A minibinder against an actinomycete nitroreductase

The target was a nitroreductase from Actinomycetes, possibly a single domain of the protein. Its site combined an arginine-rich stretch around an exposed phenylalanine with loops rich in glycine, proline and threonine. All structures and binding effects described here were predicted by computation, and none was measured.

Target sequence: MTLSGTYEPSPFRRIRDQVALYEATDGREGGMLEDRPVIILTHRGATTGKLRKTPLIRIEHDGGYLVVASYGGAPTHPVWYYNLLAHPLVEVRDGAITRTMHAREVSGAAKTELWKTADTAWPHFPEYRARTDRELPMFLLGSP

Starting binder, 78 residues: EIENLSEEQKEDIEDLKEFIAEKYPEYKGKYYEIPKEIWDEIKEDVGDLEDLYIEPFNDKGVKVTFFSGPKVKSVILR

The binder's first helix presented Glu8, Glu11, Asp12, Glu14 and Asp15 to the target's Arg13 and Arg14. Binder residues Leu16, Val46, Leu49 and Leu52 gathered around target Phe12, while Tyr53 and Phe67 lay against the target loop running from Tyr71 to Thr76. Each trial mutated the incumbent, the best design so far, and was compared with it.

The first trial, E11K, seemed to leave predicted affinity where it was. Reversing this charge in the first helix removed a salt bridge to target Arg13, though the lysine still rested against the arginine. The bridge appeared dispensable, and the mutation was not kept.

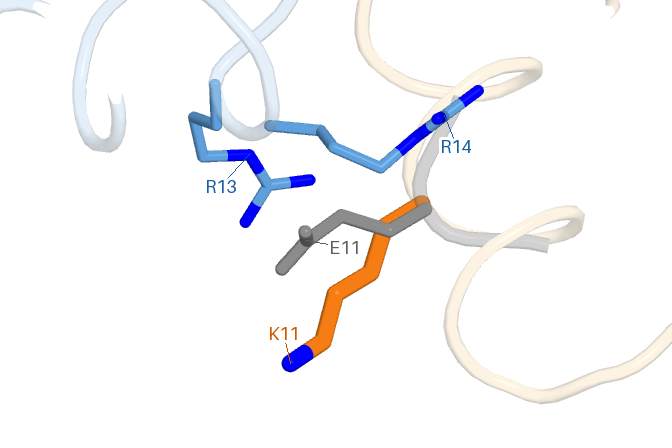
E11K beside target Arg13 and Arg14, with the old side chain gray, the new one orange and target residues blue. Only one of the repeated predictions is pictured each time, with dashes for its possible hydrogen bonds; the description keeps to bonds found in a majority of the models.

For E8D/L16K, the binding outlook was strongly negative, and the pair was rejected. The binder's shorter Asp8 touched target Arg14 without the former salt bridge, and Lys16 replaced leucine against target Phe12. Binder Glu14 also lost its bridge to Arg13. A charge beside the aromatic ring was plausibly costly, but neither mutation was tested alone.

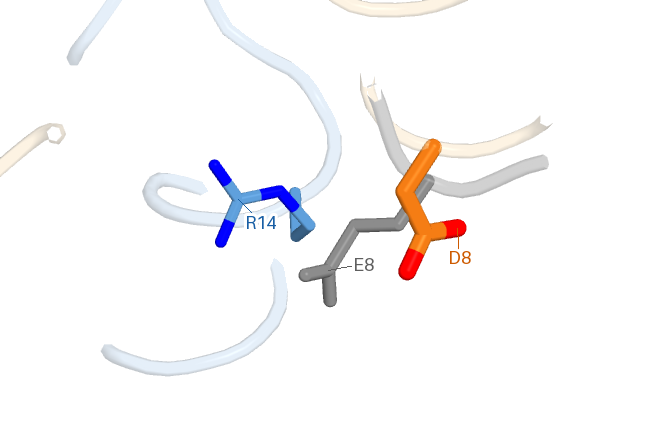
E8D beside target Arg14.

The modeled complex suggested that L49A did not change binding. This loop leucine had reached target Phe12, Arg14 and Ile15, whereas alanine reached only Phe12. The extra bulk apparently added little, and the starting design remained the incumbent.

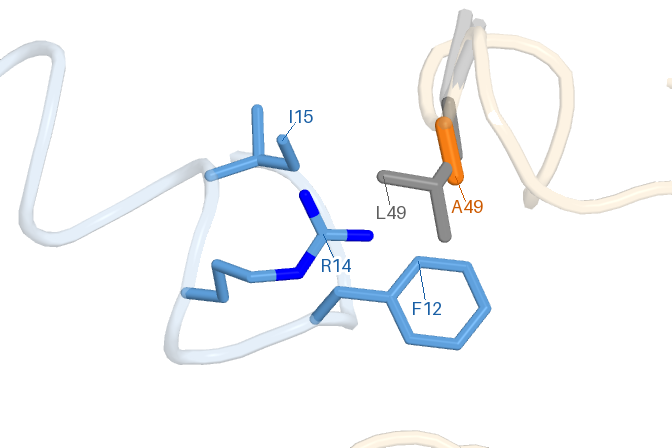
L49A with target Phe12, Arg14 and Ile15.

S68K was expected to leave binding as it was. Serine, in the binder's second strand, had only grazed target Arg131, and lysine found no lasting partner. Elsewhere, binder Glu50 let go of target Leu56 and Trp80 without evident cost.

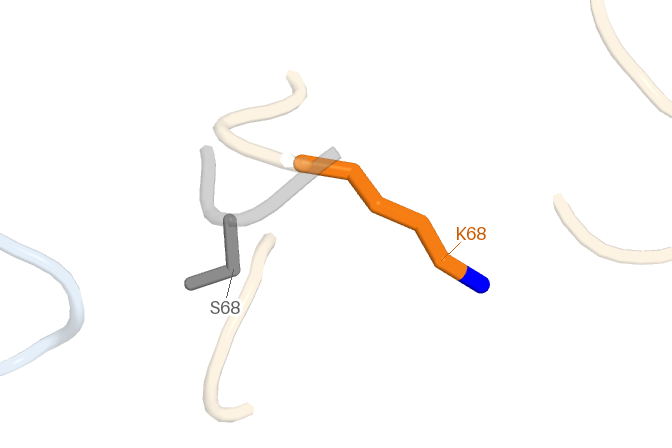
S68K, with the old binder laid onto the new pose and no target residue near enough to draw.

If the binder took on E11D, its engagement with the target was predicted to be preserved. Although shorter by a methylene group, aspartate kept both the packing and the salt bridge with target Arg13.

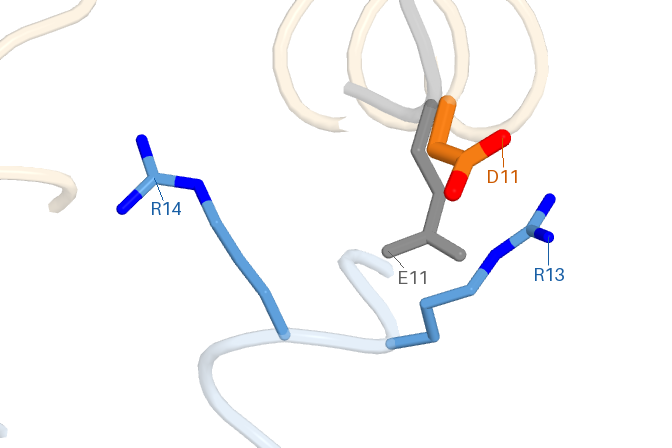
E11D beside target Arg13 and Arg14.

V46M/D48H, in the second helix, appeared to leave computed affinity unchanged. Methionine covered target Pro11 and Phe12 as valine had, keeping that patch nonpolar. Histidine exchanged the aspartate's hydrogen bond to target Thr54 for contact with Ser10 and Arg52.

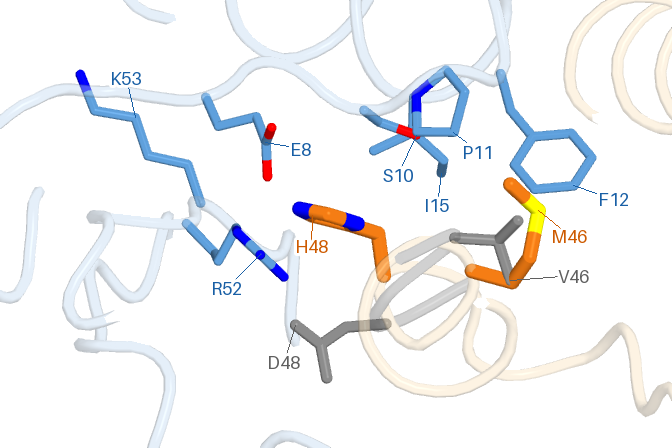
V46M/D48H among target residues including Ser10, Pro11, Phe12 and Arg52.

The predicted effect of E11G on binding was neutral. Glycine gave up the salt bridge and scarcely met target Arg13. With lysine, aspartate and glycine all tolerated, position 11 seemed to matter little, perhaps because binder Asp15 also engaged that arginine.

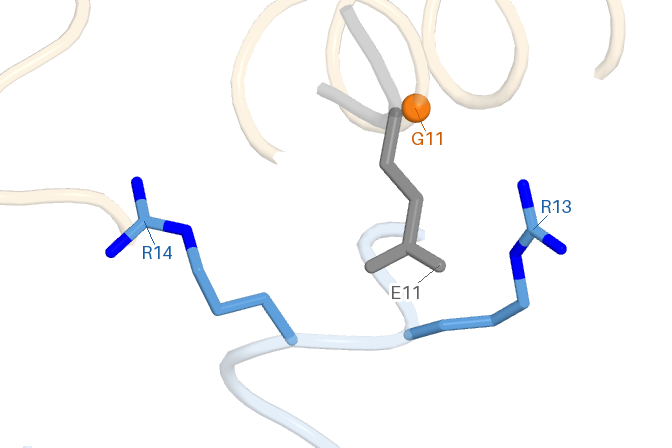
E11G beside target Arg13 and Arg14.

Modeling suggested that L52F bound about as well as the incumbent. Like leucine, phenylalanine in the first strand leaned on target Phe12 and hydrogen-bonded through its backbone to Tyr71. There was evidently room for a ring, but no reward for one.

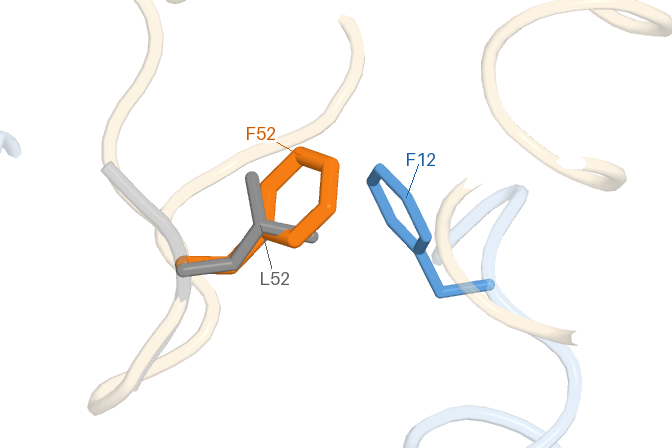
L52F against target Phe12.

E50F/F67Y was expected to make no appreciable difference to binding. Binder Glu50 had touched target Leu56 and Trp80 and hydrogen-bonded to Trp80 and the Tyr71 backbone; phenylalanine met Leu33 instead. Binder Tyr67 lay along target Gly72 to Pro75, as its predecessor had. Either the glutamate's bonds were worth little or other changes offset their loss.

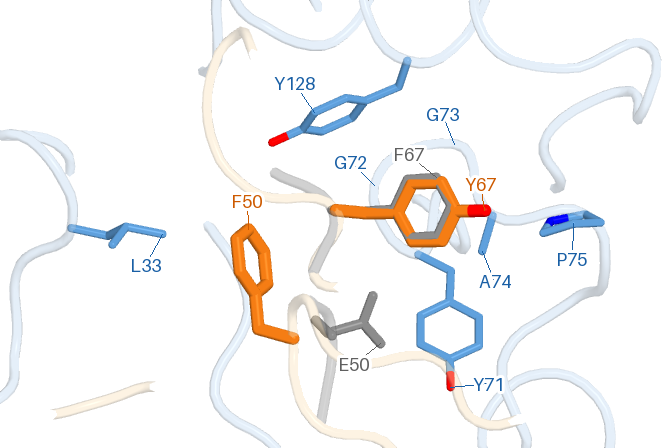
E50F/F67Y with target Leu33, Tyr71 to Pro75, and Tyr128.

With E11K/S68K, the binder was predicted to retain its hold on the target. Both lysines behaved as they had separately: Lys11 touched target Arg13 without a salt bridge, and Lys68 had no consistent contact. Combining them revealed no hidden benefit.

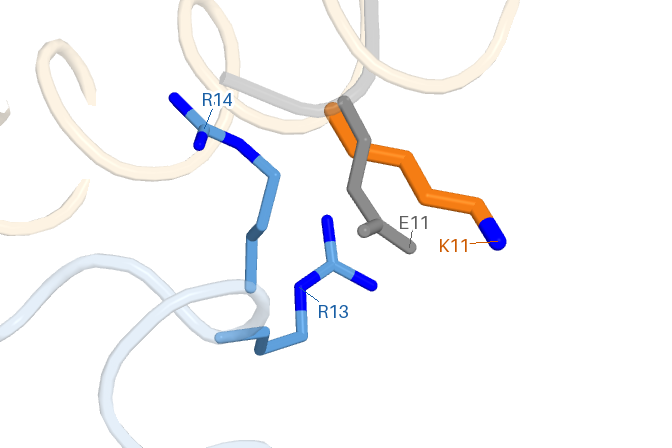
E11K, from the double mutant, beside target Arg13 and Arg14.

D48E/E50D seemed to leave modeled affinity level with the incumbent's. The longer Glu48 traded a hydrogen bond to target Thr54 for a salt bridge to Arg52. The shorter Asp50 lost the glutamate's contacts and made a backbone-to-backbone hydrogen bond with target Gly72. Gains and losses may have cancelled.

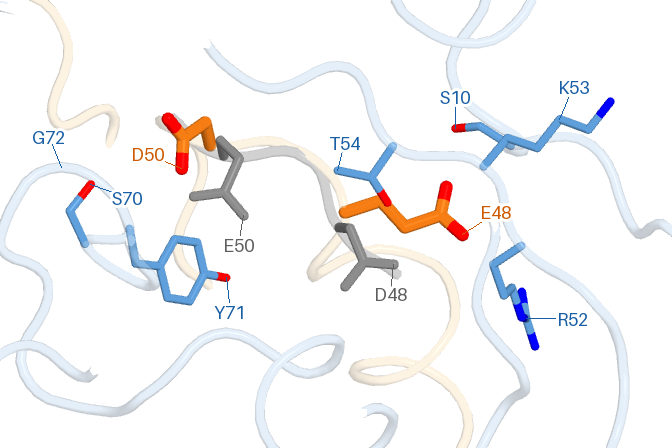
D48E/E50D among target residues including Arg52, Thr54, Tyr71 and Gly72.

For D45T/D48L, the computed binding outlook was neutral. Binder position 45 lost its backbone hydrogen bond to target Arg52 and settled against Pro11, while Leu48 rested on Arg52 in place of bonding to Thr54. Binder Leu52 also slipped off target Phe12. Neither aspartate appeared essential.

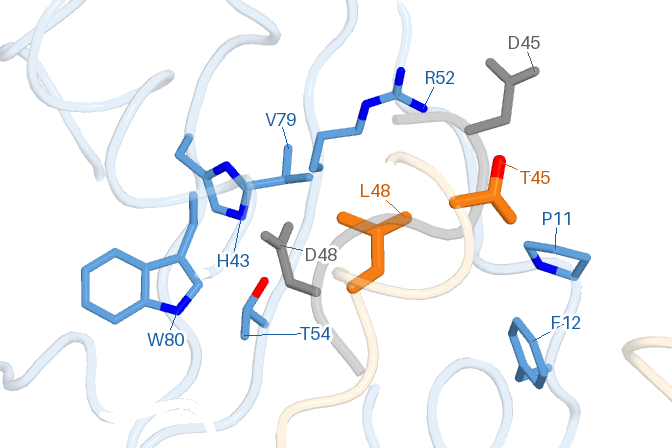
D45T/D48L among target residues including Pro11, Phe12, Arg52 and Thr54.

The modeled complex indicated no change in binding for E44D. The shorter acid lost a hydrogen bond to target Thr47, but its backbone bonded to Arg52, and binder Asp48 gained contact with target Val79. The second helix seemed able to swap polar partners at little cost.

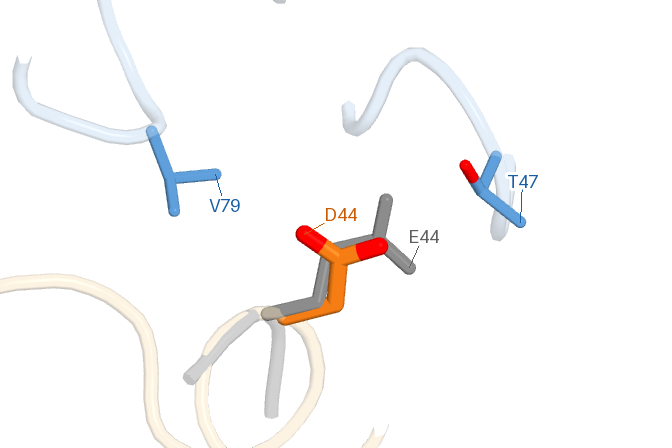
E44D near target Thr47 and Val79.

F19A was expected to leave binding much the same. Alanine in the first helix still touched target Pro11, which suggested that the ring was not needed there. Binder Val72 lost contact with target Arg131, and the starting design was still the incumbent.

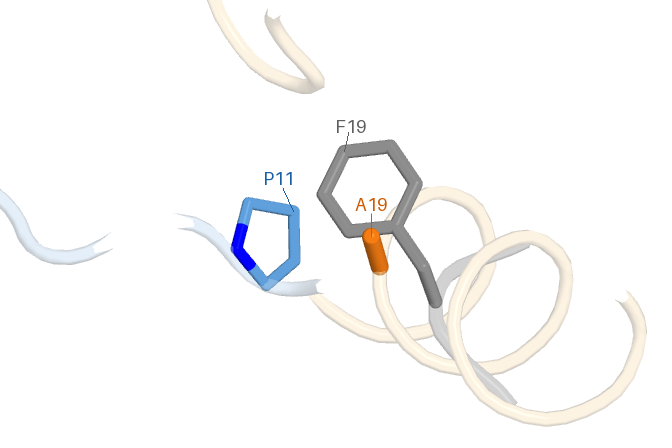
F19A against target Pro11.

If the binder adopted D15E/D45E, its engagement was predicted to be impaired, so the pair was discarded. Glu15 kept the aspartate's contacts with target Phe12 and Arg13, and Glu45 kept the backbone bond to Arg52. Binder Glu14 lost its bridge to Arg13, but that had also happened harmlessly with D48E/E50D. The contacts did not explain the decline.

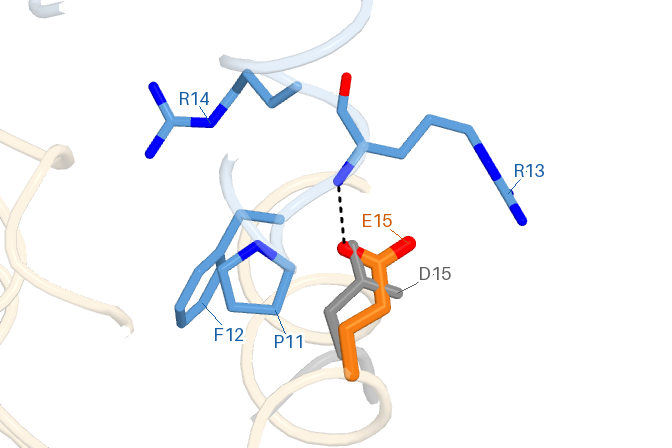
D15E beside target Pro11, Phe12, Arg13 and Arg14.

L49A/L52I appeared to leave predicted affinity higher, and it became the incumbent. Ala49 again kept target Phe12 while releasing Arg14 and Ile15, and Ile52 retained the leucine's contact with Phe12 and backbone bond to Tyr71. Because L49A alone had been neutral, the gain pointed to isoleucine, either by itself or paired with alanine. Its beta-branched shape may have suited the strand or the fit around Phe12, although no new contact showed this.

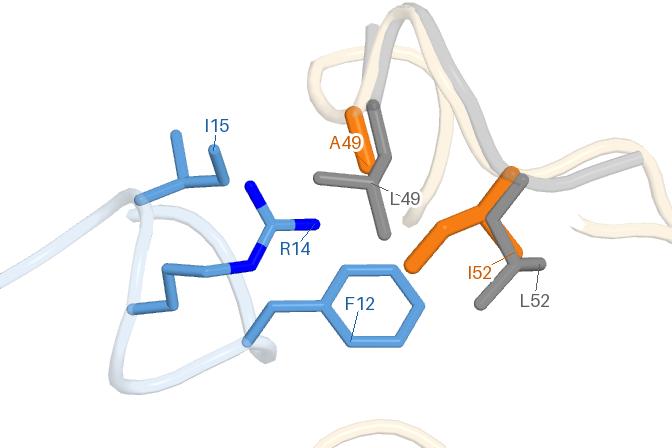
L49A/L52I with target Phe12, Arg14 and Ile15.

For D45A, made on this new incumbent, the predicted binding outlook was positive, and the mutation was kept. Binder Asp45 had by then formed a salt bridge with target Arg52; alanine gave it up and sat against Pro11. Binder Lys23 gained a bridge to the target's Glu8, though it also neared the like-charged Lys50, and binder Glu44 met target Gly45. A small, helix-favoring residue may have seated the second helix better. Touching Pro11 was probably not the whole reason, since threonine had done so without gain in D45T/D48L.

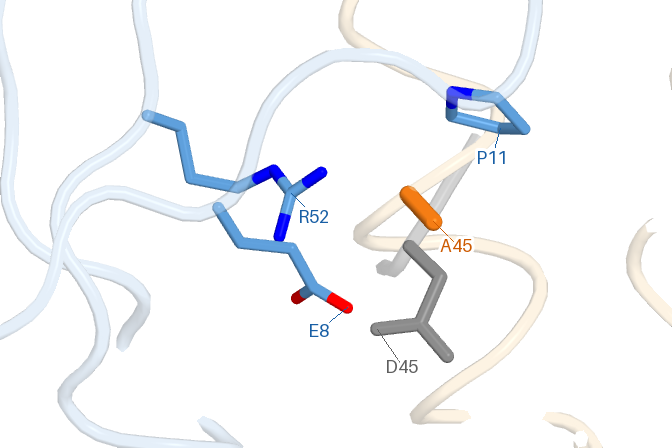
D45A with target Glu8, Pro11 and Arg52.

The best design overall carried D45A/L49A/L52I. It was predicted to bind far better than the start, and its interface was modeled with confidence.

Final sequence: EIENLSEEQKEDIEDLKEFIAEKYPEYKGKYYEIPKEIWDEIKEAVGDAEDIYIEPFNDKGVKVTFFSGPKVKSVILR

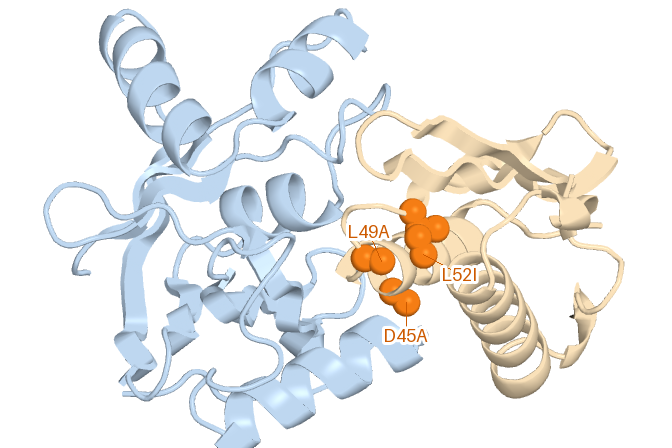
The final complex, with the target pale blue, the binder pale orange and side chains that differ from the start as orange spheres.

The predictions favored a binder that surrounded target Phe12 with nonpolar side chains, here Leu16, Val46, Ala49 and Ile52, and placed a small Ala45 against target Pro11. Shape seemed to count for more than bulk, since larger residues at binder positions 46 and 52 brought no gain. Acids bordered this patch, with binder Glu8, Asp12 and Asp51 pairing with target Arg14, Asp15 with Arg13, and Asp48 with Arg52. Binder Glu44 hydrogen-bonded to the target loop from Ala46 to Thr48, and the binder's aromatic Tyr53 and Phe67 covered the loop beginning at Tyr71, although the need for those rings was never tested.

Binder positions 11, 19, 48, 50 and 68 tolerated quite different side chains, so a salt bridge or hydrogen bond in a model did not by itself mark a residue as important. The changes to avoid were shortening the binder's Glu8 while putting a charge at position 16, and lengthening the acids at 15 and 45 together; in neither pair could the predicted loss be assigned to one member.